Designing a minibinder for a Rhizobium decarboxylase domain protein

The binder covers a largely hydrophobic surface built from helices, strands and loops, with arginines at its edge. This surface belongs to the target, an Orn/Lys/Arg decarboxylase C-terminal domain-containing protein from Rhizobium. The 81-residue minibinder lays a helix across it and adds contacts from strands on either side in its sequence. Every structure and binding effect described here is computed rather than measured.

Target sequence: MSMKNEEKKRNQVQETPEPQGLIVKMIRTIAELRDFMRHNKRPICFISASPFNLMGIEGWVGNFTFISYIDPFDGRHPNVFVPSKIPGIEPKSFEEITNYLLQHPEVIDHITRLGVRPVVLFLMFDEKTEALSLALQQPLPPFSSFHPAFRPNMETEDGDMGQANDLAMEDDNCEYLQPADAERAISGGRVVVSASLVVPYPPGSPILVPGQVIDIPSLKYLRALDVREIHGFEHELGLWIFREETLSKVLSARKSTPEHGGES

Starting binder: GDESSVEVDVDEDGDATLEINLDNIDAEVDLDSDGNLDIDAYADDDDDDDDDLLILYFLVLFYAKFLKYGQKLPYPIRAIR

Computed backbone of the complex, before any changes:
């Protein structure tokens, strides 16, 4: 008699099967939702080319893992898993990267070890978006680096996007630069640093983040894009860039802090 | 199965409305600039909506995070388990 008829507890209202909106009304603020989700025990994985869309969310959600193709953290971030590169396979588009990760034996093993019934999330693309990405024949640019002004720990490659974003809110700290002018500035020796997220739609994944050093591969990719919308890029004005004097001021202030870097 | 979808509208005051459609849950979420939430979620008449509830909660936090940066929201991320 251990096989109970679990379906027999269906004393739910049999009338029209109207919505059960009440199941979430006990949560009334983002802070309450974060507190609830911080105690989440069920594994949640997000699969993407890079972890940048969601960085910081791992402090809000328990048992959260990024599964990514690039590793801007040298394998040191506890919530980011990047599998070994499979020799001879180089995915060229966001959808190809997602499929590569979903089928990767190390990713499958990792997810399986996280716990019971993991939830796996990833970006979905339509066929038109994927065809456009492949037709560009430009590889996705690798992550370049964070500028030293936005690296709180010089022993890692970790960046402080929040600091960079806050600093960029003051217009005097930044300027617009067209991609061609940025290429010339880089060739002339300027370290050009993005002050904003730069996000093409499709697919809605950033190719540049605040505080990131802009390199030639990223600019060539941006210039090759023929998409309907790029957040953080104004065709008439260009890219939102930190002024050199802003970066110098931040670096000077860091040398003045208790960080032991200047006395030797 | 159906694909997950998210539609987002942000008004002039910074208040957001999300329409989130998952396999077993449909939800309308109002989020104001002070962090107040009103989640109206409607479940289908089956037993596996626990996954969709967790996904719903995650998506709400995901979009709330973009509002923190004062940036325009990206196109919706689709969620499939």

Each candidate is built from and compared with the incumbent, the best design so far, which is initially the starting binder. Substitutions are always in the binder, and the target's residues are identified as such.

Y57, in the binder's helix, lies against target V24, I27, L33, F36 and M37. Should I prioritize Y57V when choosing which binders to make?

Prediction: No, deprioritize it; binding is expected to fall. Valine reaches only target L33 and M37. It is probably too short to cover this hydrophobic patch, and its branched shape is less suited to a helix.

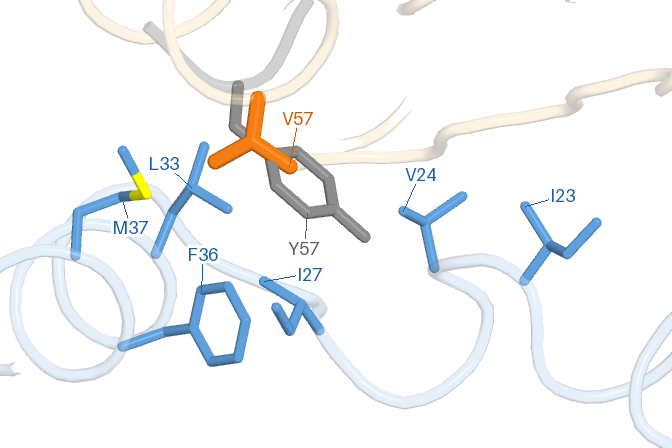
Y57V beside target V24, I27, L33, F36 and M37, with the old side chain gray, the new one orange and target residues blue. Here and below, any dashes link polar atoms that lie close in one sampled model; a bond that most other predictions lack is treated as absent in the text.

Y42 has no lasting target contact, L54 meets target M37, R42 and I44, and L61 sits among target I30, L33, R34, M37 and W60. What verdict would you give Y42G, L54Y and L61F together?

Prediction: Unfavourable; modelled binding drops sharply. Y54 meets target F36 and R42, while F61 gives up target I30 and gains target I57 and V61. G42 contacts nothing on the target, and binder Y57 and A64 lose contacts. The larger rings may crowd the interface, or glycine may weaken its strand; the effects cannot be separated.

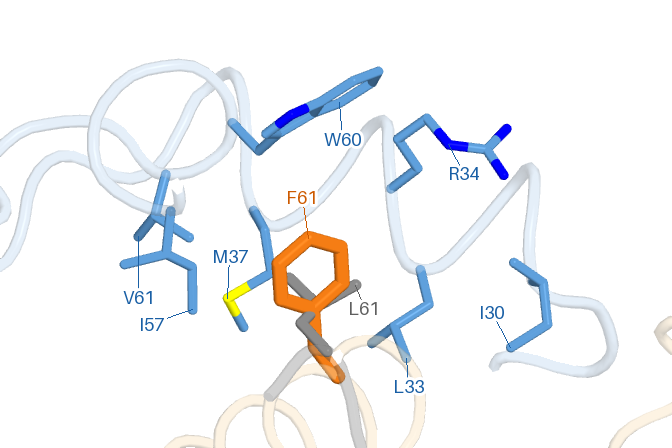
L61F among target L33, R34, M37, I57, W60 and V61.

D38 has no regular partner on the target, F62 rests on target L54, and Y69 rests on target N165. Is the D38P, F62K and Y69H variant an upgrade or a downgrade?

Prediction: A large predicted downgrade. The binder cannot be placed reliably, so its new contacts are unknown. Proline in a strand and a charge beside a target leucine are both plausible causes.

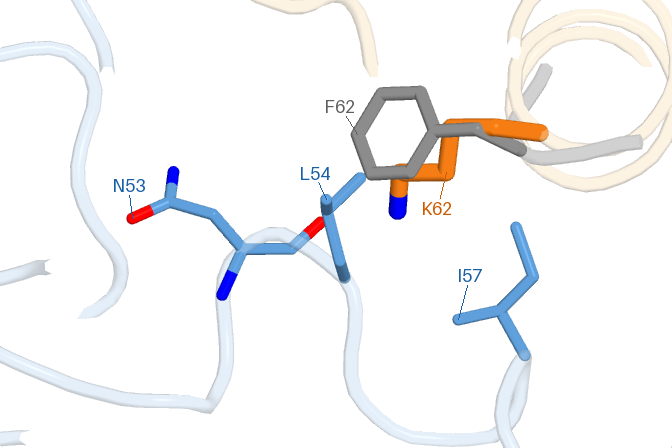
F62K with target N53, L54 and I57.

L37 forms a backbone hydrogen bond with target R28 and also touches target T29, I30 and L33. Y57 and L61 share the patch around target L33 and M37. Could L37I, Y57P and L61A give the binder a tighter hold?

Prediction: No, a much looser hold is expected, and no dependable bound arrangement emerges. Proline probably disrupts the helix while alanine removes hydrophobic bulk, though neither is tested alone here.

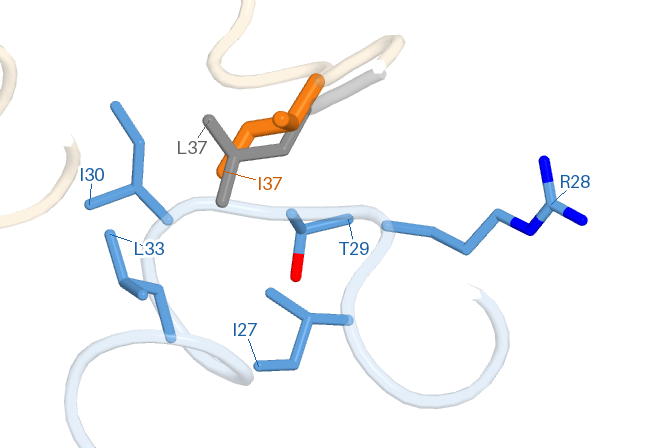
L37I with target R28, T29, I30 and L33.

L53, in the helix, only grazes target I23 and V24. Should I prioritize L53F?

Prediction: No particular reason; computed binding is about unchanged. The ring settles against target Q20 and V24, but this peripheral contact seems to add little. The starting binder remains the incumbent.

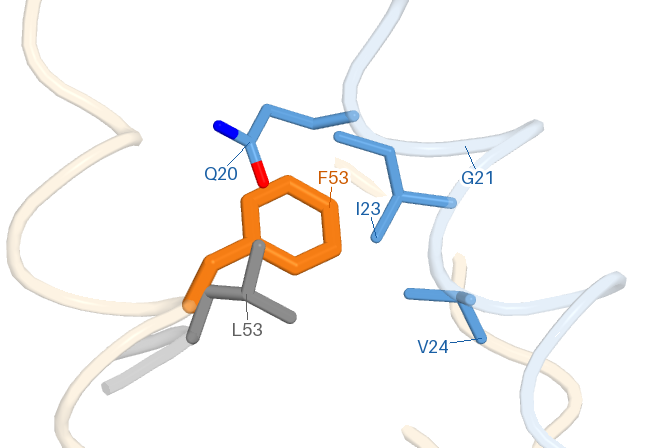
L53F near target Q20, I23 and V24.

D40 forms a salt bridge with target K25, F62 touches target L54, and the loop residue K72 leans on target H231. What verdict would you give D40N, F62Y and K72E?

Prediction: Neutral; predicted binding is flat, and none is kept. Y62 still meets target L54, while N40 just brushes target V24 and E72 skims target Y201. The salt bridge appears dispensable, unless another substitution offsets its loss.

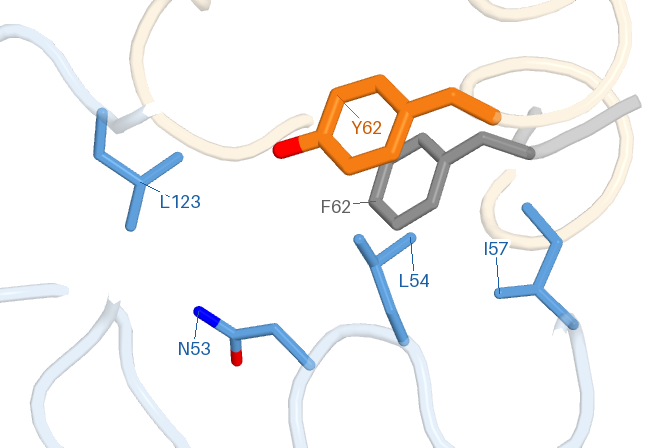
F62Y near target N53, L54, I57 and L123.

The incumbent's helix still presents F62 to target L54. Is the F62M variant an upgrade or a downgrade?

Prediction: An upgrade in modelled binding, and F62M is carried forward. Methionine keeps the contact with target L54, and the binder's loop gains backbone hydrogen bonds from G70 to target H231 and from K72 to target Y201. A flexible, uncharged side chain may fit more easily than a ring and let the loop settle.

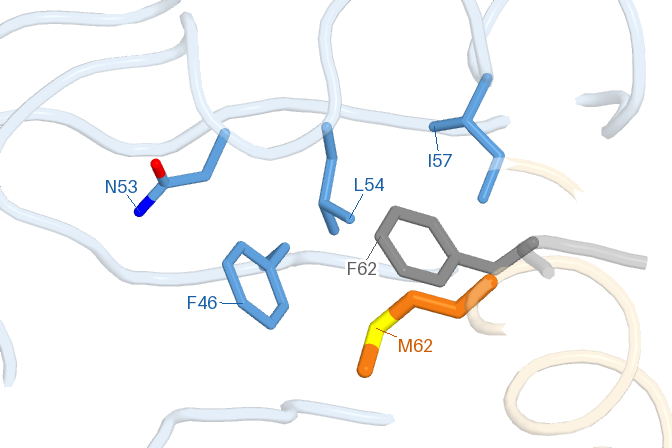
F62M near target F46, N53, L54 and I57.

V60, midway along the helix, touches target L33. Could V60M tighten the hold on the target?

Prediction: No, the computed hold is far looser. Methionine extends to target M37, W60 and V61 as well, but the binder shifts. Binder D50 replaces D51 in the salt bridges to target R42 and R117, and binder L54 loses target M37. The longer side chain probably pushes the helix out of its preferred seat.

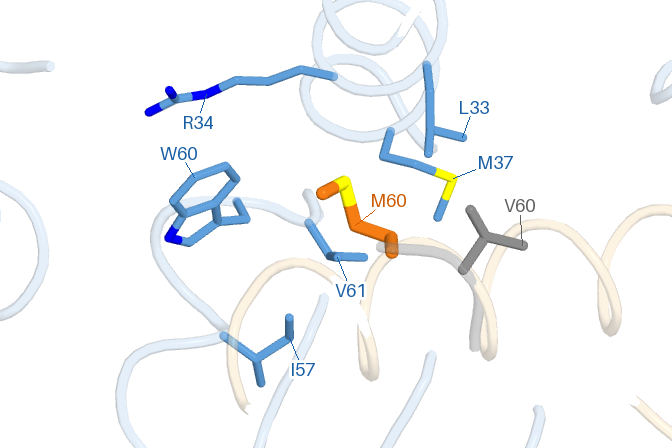
V60M near target L33, M37, W60 and V61, with the old binder overlaid on the new pose.

D49, early in the helix, makes no persistent contact with the target. Does D49V deserve priority?

Prediction: Not particularly; predicted binding stays level, and it is not adopted. Valine finds no partner either, which may explain the indifference, although distant binder I80 picks up target V120.

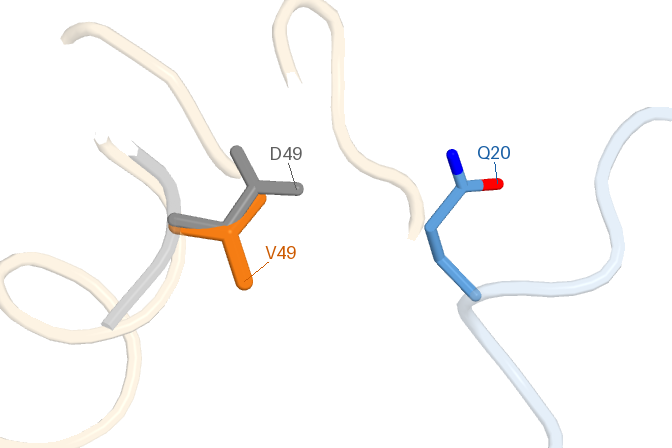
D49V with target Q20.

L61 is surrounded by target I30, L33, R34, M37 and W60. What verdict would you give L61A on its own?

Prediction: Unfavourable; modelled binding goes down. Alanine retains only target L33. In the binder's loop, G70 loses its hydrogen bond to target H231, which K72 now touches. Shortening the leucine likely leaves a hydrophobic pocket underfilled.

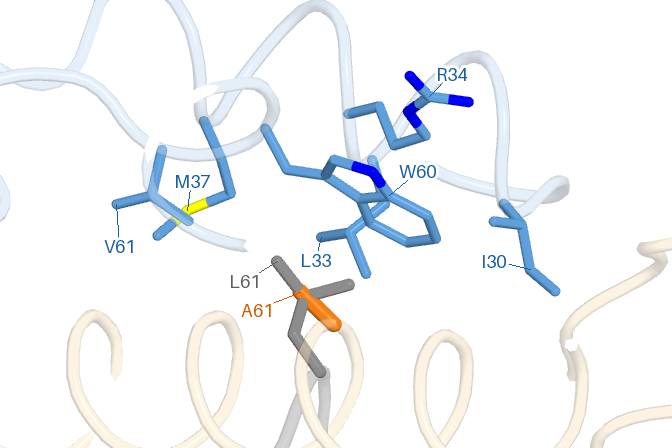
L61A among target I30, L33, R34, M37 and W60.

I55 contacts target V119, F58 nestles among target I44, I57, V61, F64 and L121, and F66 meets target L54. Is the I55P, F58Y and F66Y variant an upgrade or a downgrade?

Prediction: A steep predicted downgrade. The binder moves, leaving P55 and Y66 only faintly in touch with the target. Y58 lies against target F46, I57, F64 and L121, and D49 gains a salt bridge to target R117. Proline, which cannot donate a helical hydrogen bond, is a likely cause, but the tyrosines' effects are unresolved.

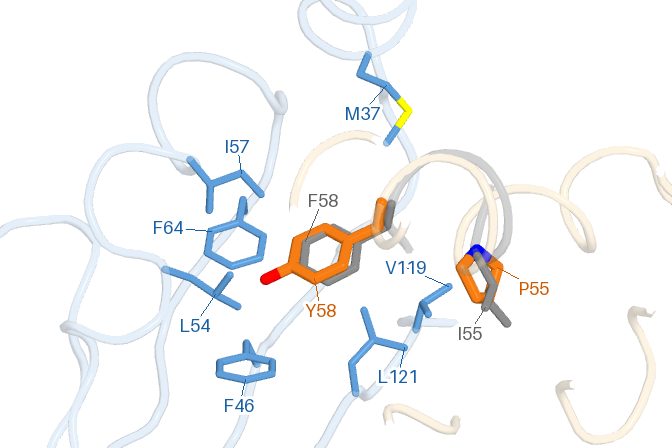
F58Y and I55P near target F46, I57, F64, V119 and L121.

A43 has no stable target contact, K68 pairs with target D166, and Y69 touches target N165 while making a backbone hydrogen bond to target H231. Could A43I, K68R and Y69F give a tighter hold?

Prediction: No, a looser hold is expected. R68 and F69 preserve those interactions, F69 adds target L197, and I43 stays unengaged. The contacts do not explain the loss.

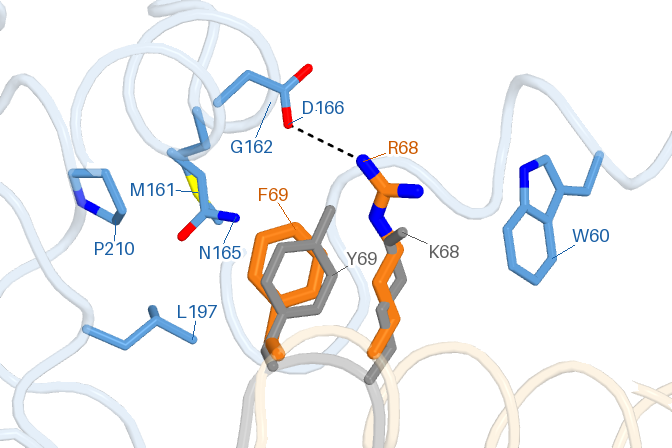
Y69F and K68R near target M161, N165, D166 and L197.

The strand residue L37 bonds backbone to backbone with target R28 and lies against target T29, I30 and L33. Should I prioritize L37V?

Prediction: No particular reason; computed binding hardly moves, so leucine stays. Valine keeps the hydrogen bond and contacts target I27, R28, T29 and I30. Backbone pairing may matter more here than exact side-chain length.

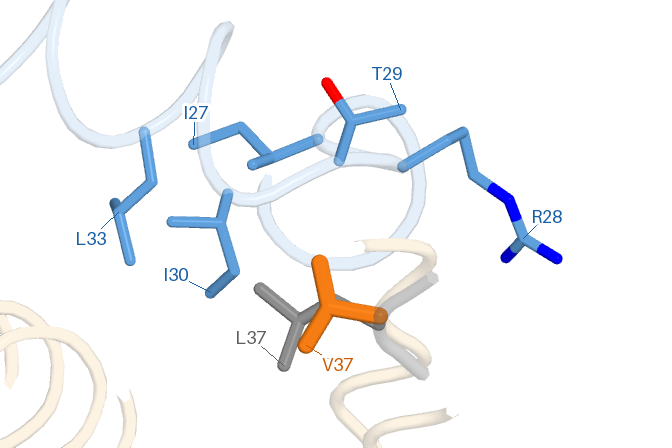
L37V beside target I27, R28, T29, I30 and L33.

L31 rests on target I30, binder L54 on target M37, R42 and I44, and M62 on the target's own L54. What is the verdict on L31M, L54N and M62Y?

Prediction: Unfavourable; predicted binding declines. M31 scarcely reaches target I30, N54 exchanges its packing for a hydrogen bond to target N40, and Y62 stays on target L54. Lost hydrophobic contact and the return of a ring at position 62 could both contribute.

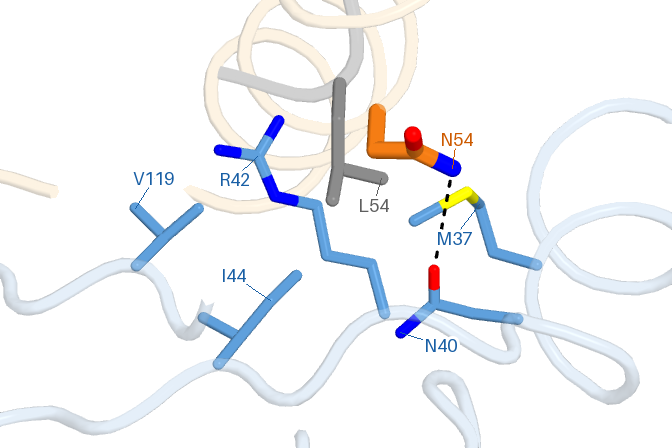
L54N near target M37, N40, R42 and I44.

Y57 spans target V24, I27, L33, F36 and M37; F58 sits among target I44, I57, V61, F64 and L121; and F66 touches target L54. Is the Y57L, F58Y and F66L variant an upgrade or a downgrade?

Prediction: A predicted upgrade, and it becomes the incumbent. L57 holds target L33, F36 and M37, Y58 keeps the old ring's partners except target V61, and L66 meets target N53 and L54. Binder Y69 gains target L197. Unlike valine at position 57, leucine reaches target F36 and favors a helix, which may help, but the gain belongs to the three substitutions together.

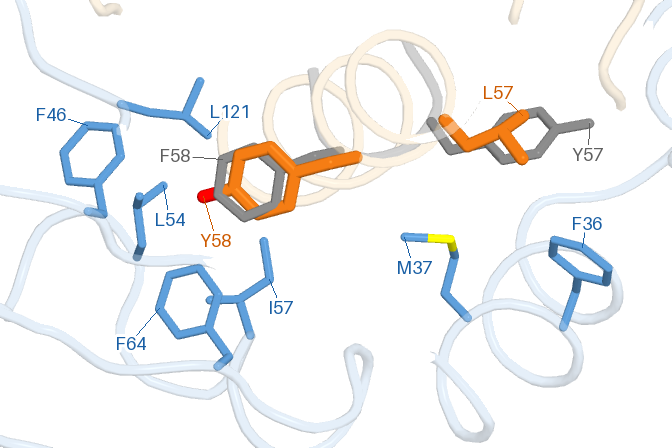
F58Y and Y57L near target F36, M37, I57, F64 and L121.

A41 and P74 lack consistent target contacts, and L53 now touches target Q20. Could A41I, L53F and P74L give the binder a tighter hold?

Prediction: No, the modelled hold is much looser. I41 reaches target V24, L74 reaches target Y201, and F53 lands among target M37, N40, R42, I44 and V119, largely where binder L54 and I55 normally sit. The binder shifts, and D50 again takes over the salt bridges of D51. Since L53F alone is neutral in the starting binder, the displacement probably depends on its companions or the changed incumbent.

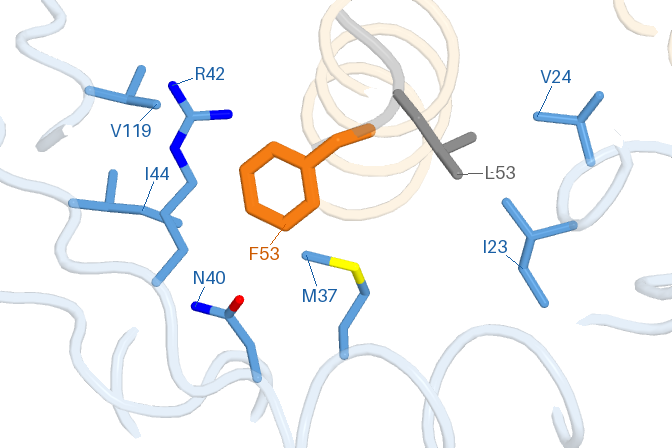
L53F near target M37, N40, R42, I44 and V119.

The best design overall carries Y57L, F58Y, F62M and F66L. It is predicted to bind better than the start, with a confidently modelled interface.

Final binder: GDESSVEVDVDEDGDATLEINLDNIDAEVDLDSDGNLDIDAYADDDDDDDDDLLILLYLVLMYAKLLKYGQKLPYPIRAIR

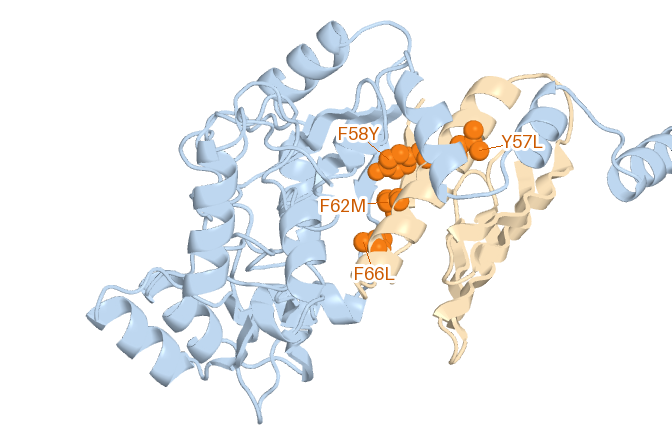
The whole final complex, with the target pale blue, the binder pale orange and side chains that differ from the start as orange spheres.

What does this target want from a binder? The predictions favor an unbroken helix with closely fitted hydrophobic side chains. Leucines at binder positions 54, 57 and 61 surround target M37, tyrosine at 58 sits by target F64 and L121, and leucine at 66 meets target L54. Position 60 does better with compact valine than with methionine, whereas position 62 prefers methionine to phenylalanine. The choices at 57, 58 and 66 are supported as a set.

Around this core, the favored design keeps the salt bridges from binder D51 to target R42 and R117. It also keeps backbone pairing from binder G35 and L37 to target I30 and R28, and from binder P76, R78 and I80 to target M124, F122 and V120.

The predictions disfavor shrinking position 57 to valine or 61 to alanine. Less directly, through combined substitutions, they argue against proline within the helix or a strand, a polar residue at 54 and a charge at 62. They also disfavor added bulk that displaces the binder, even when it brings new contacts.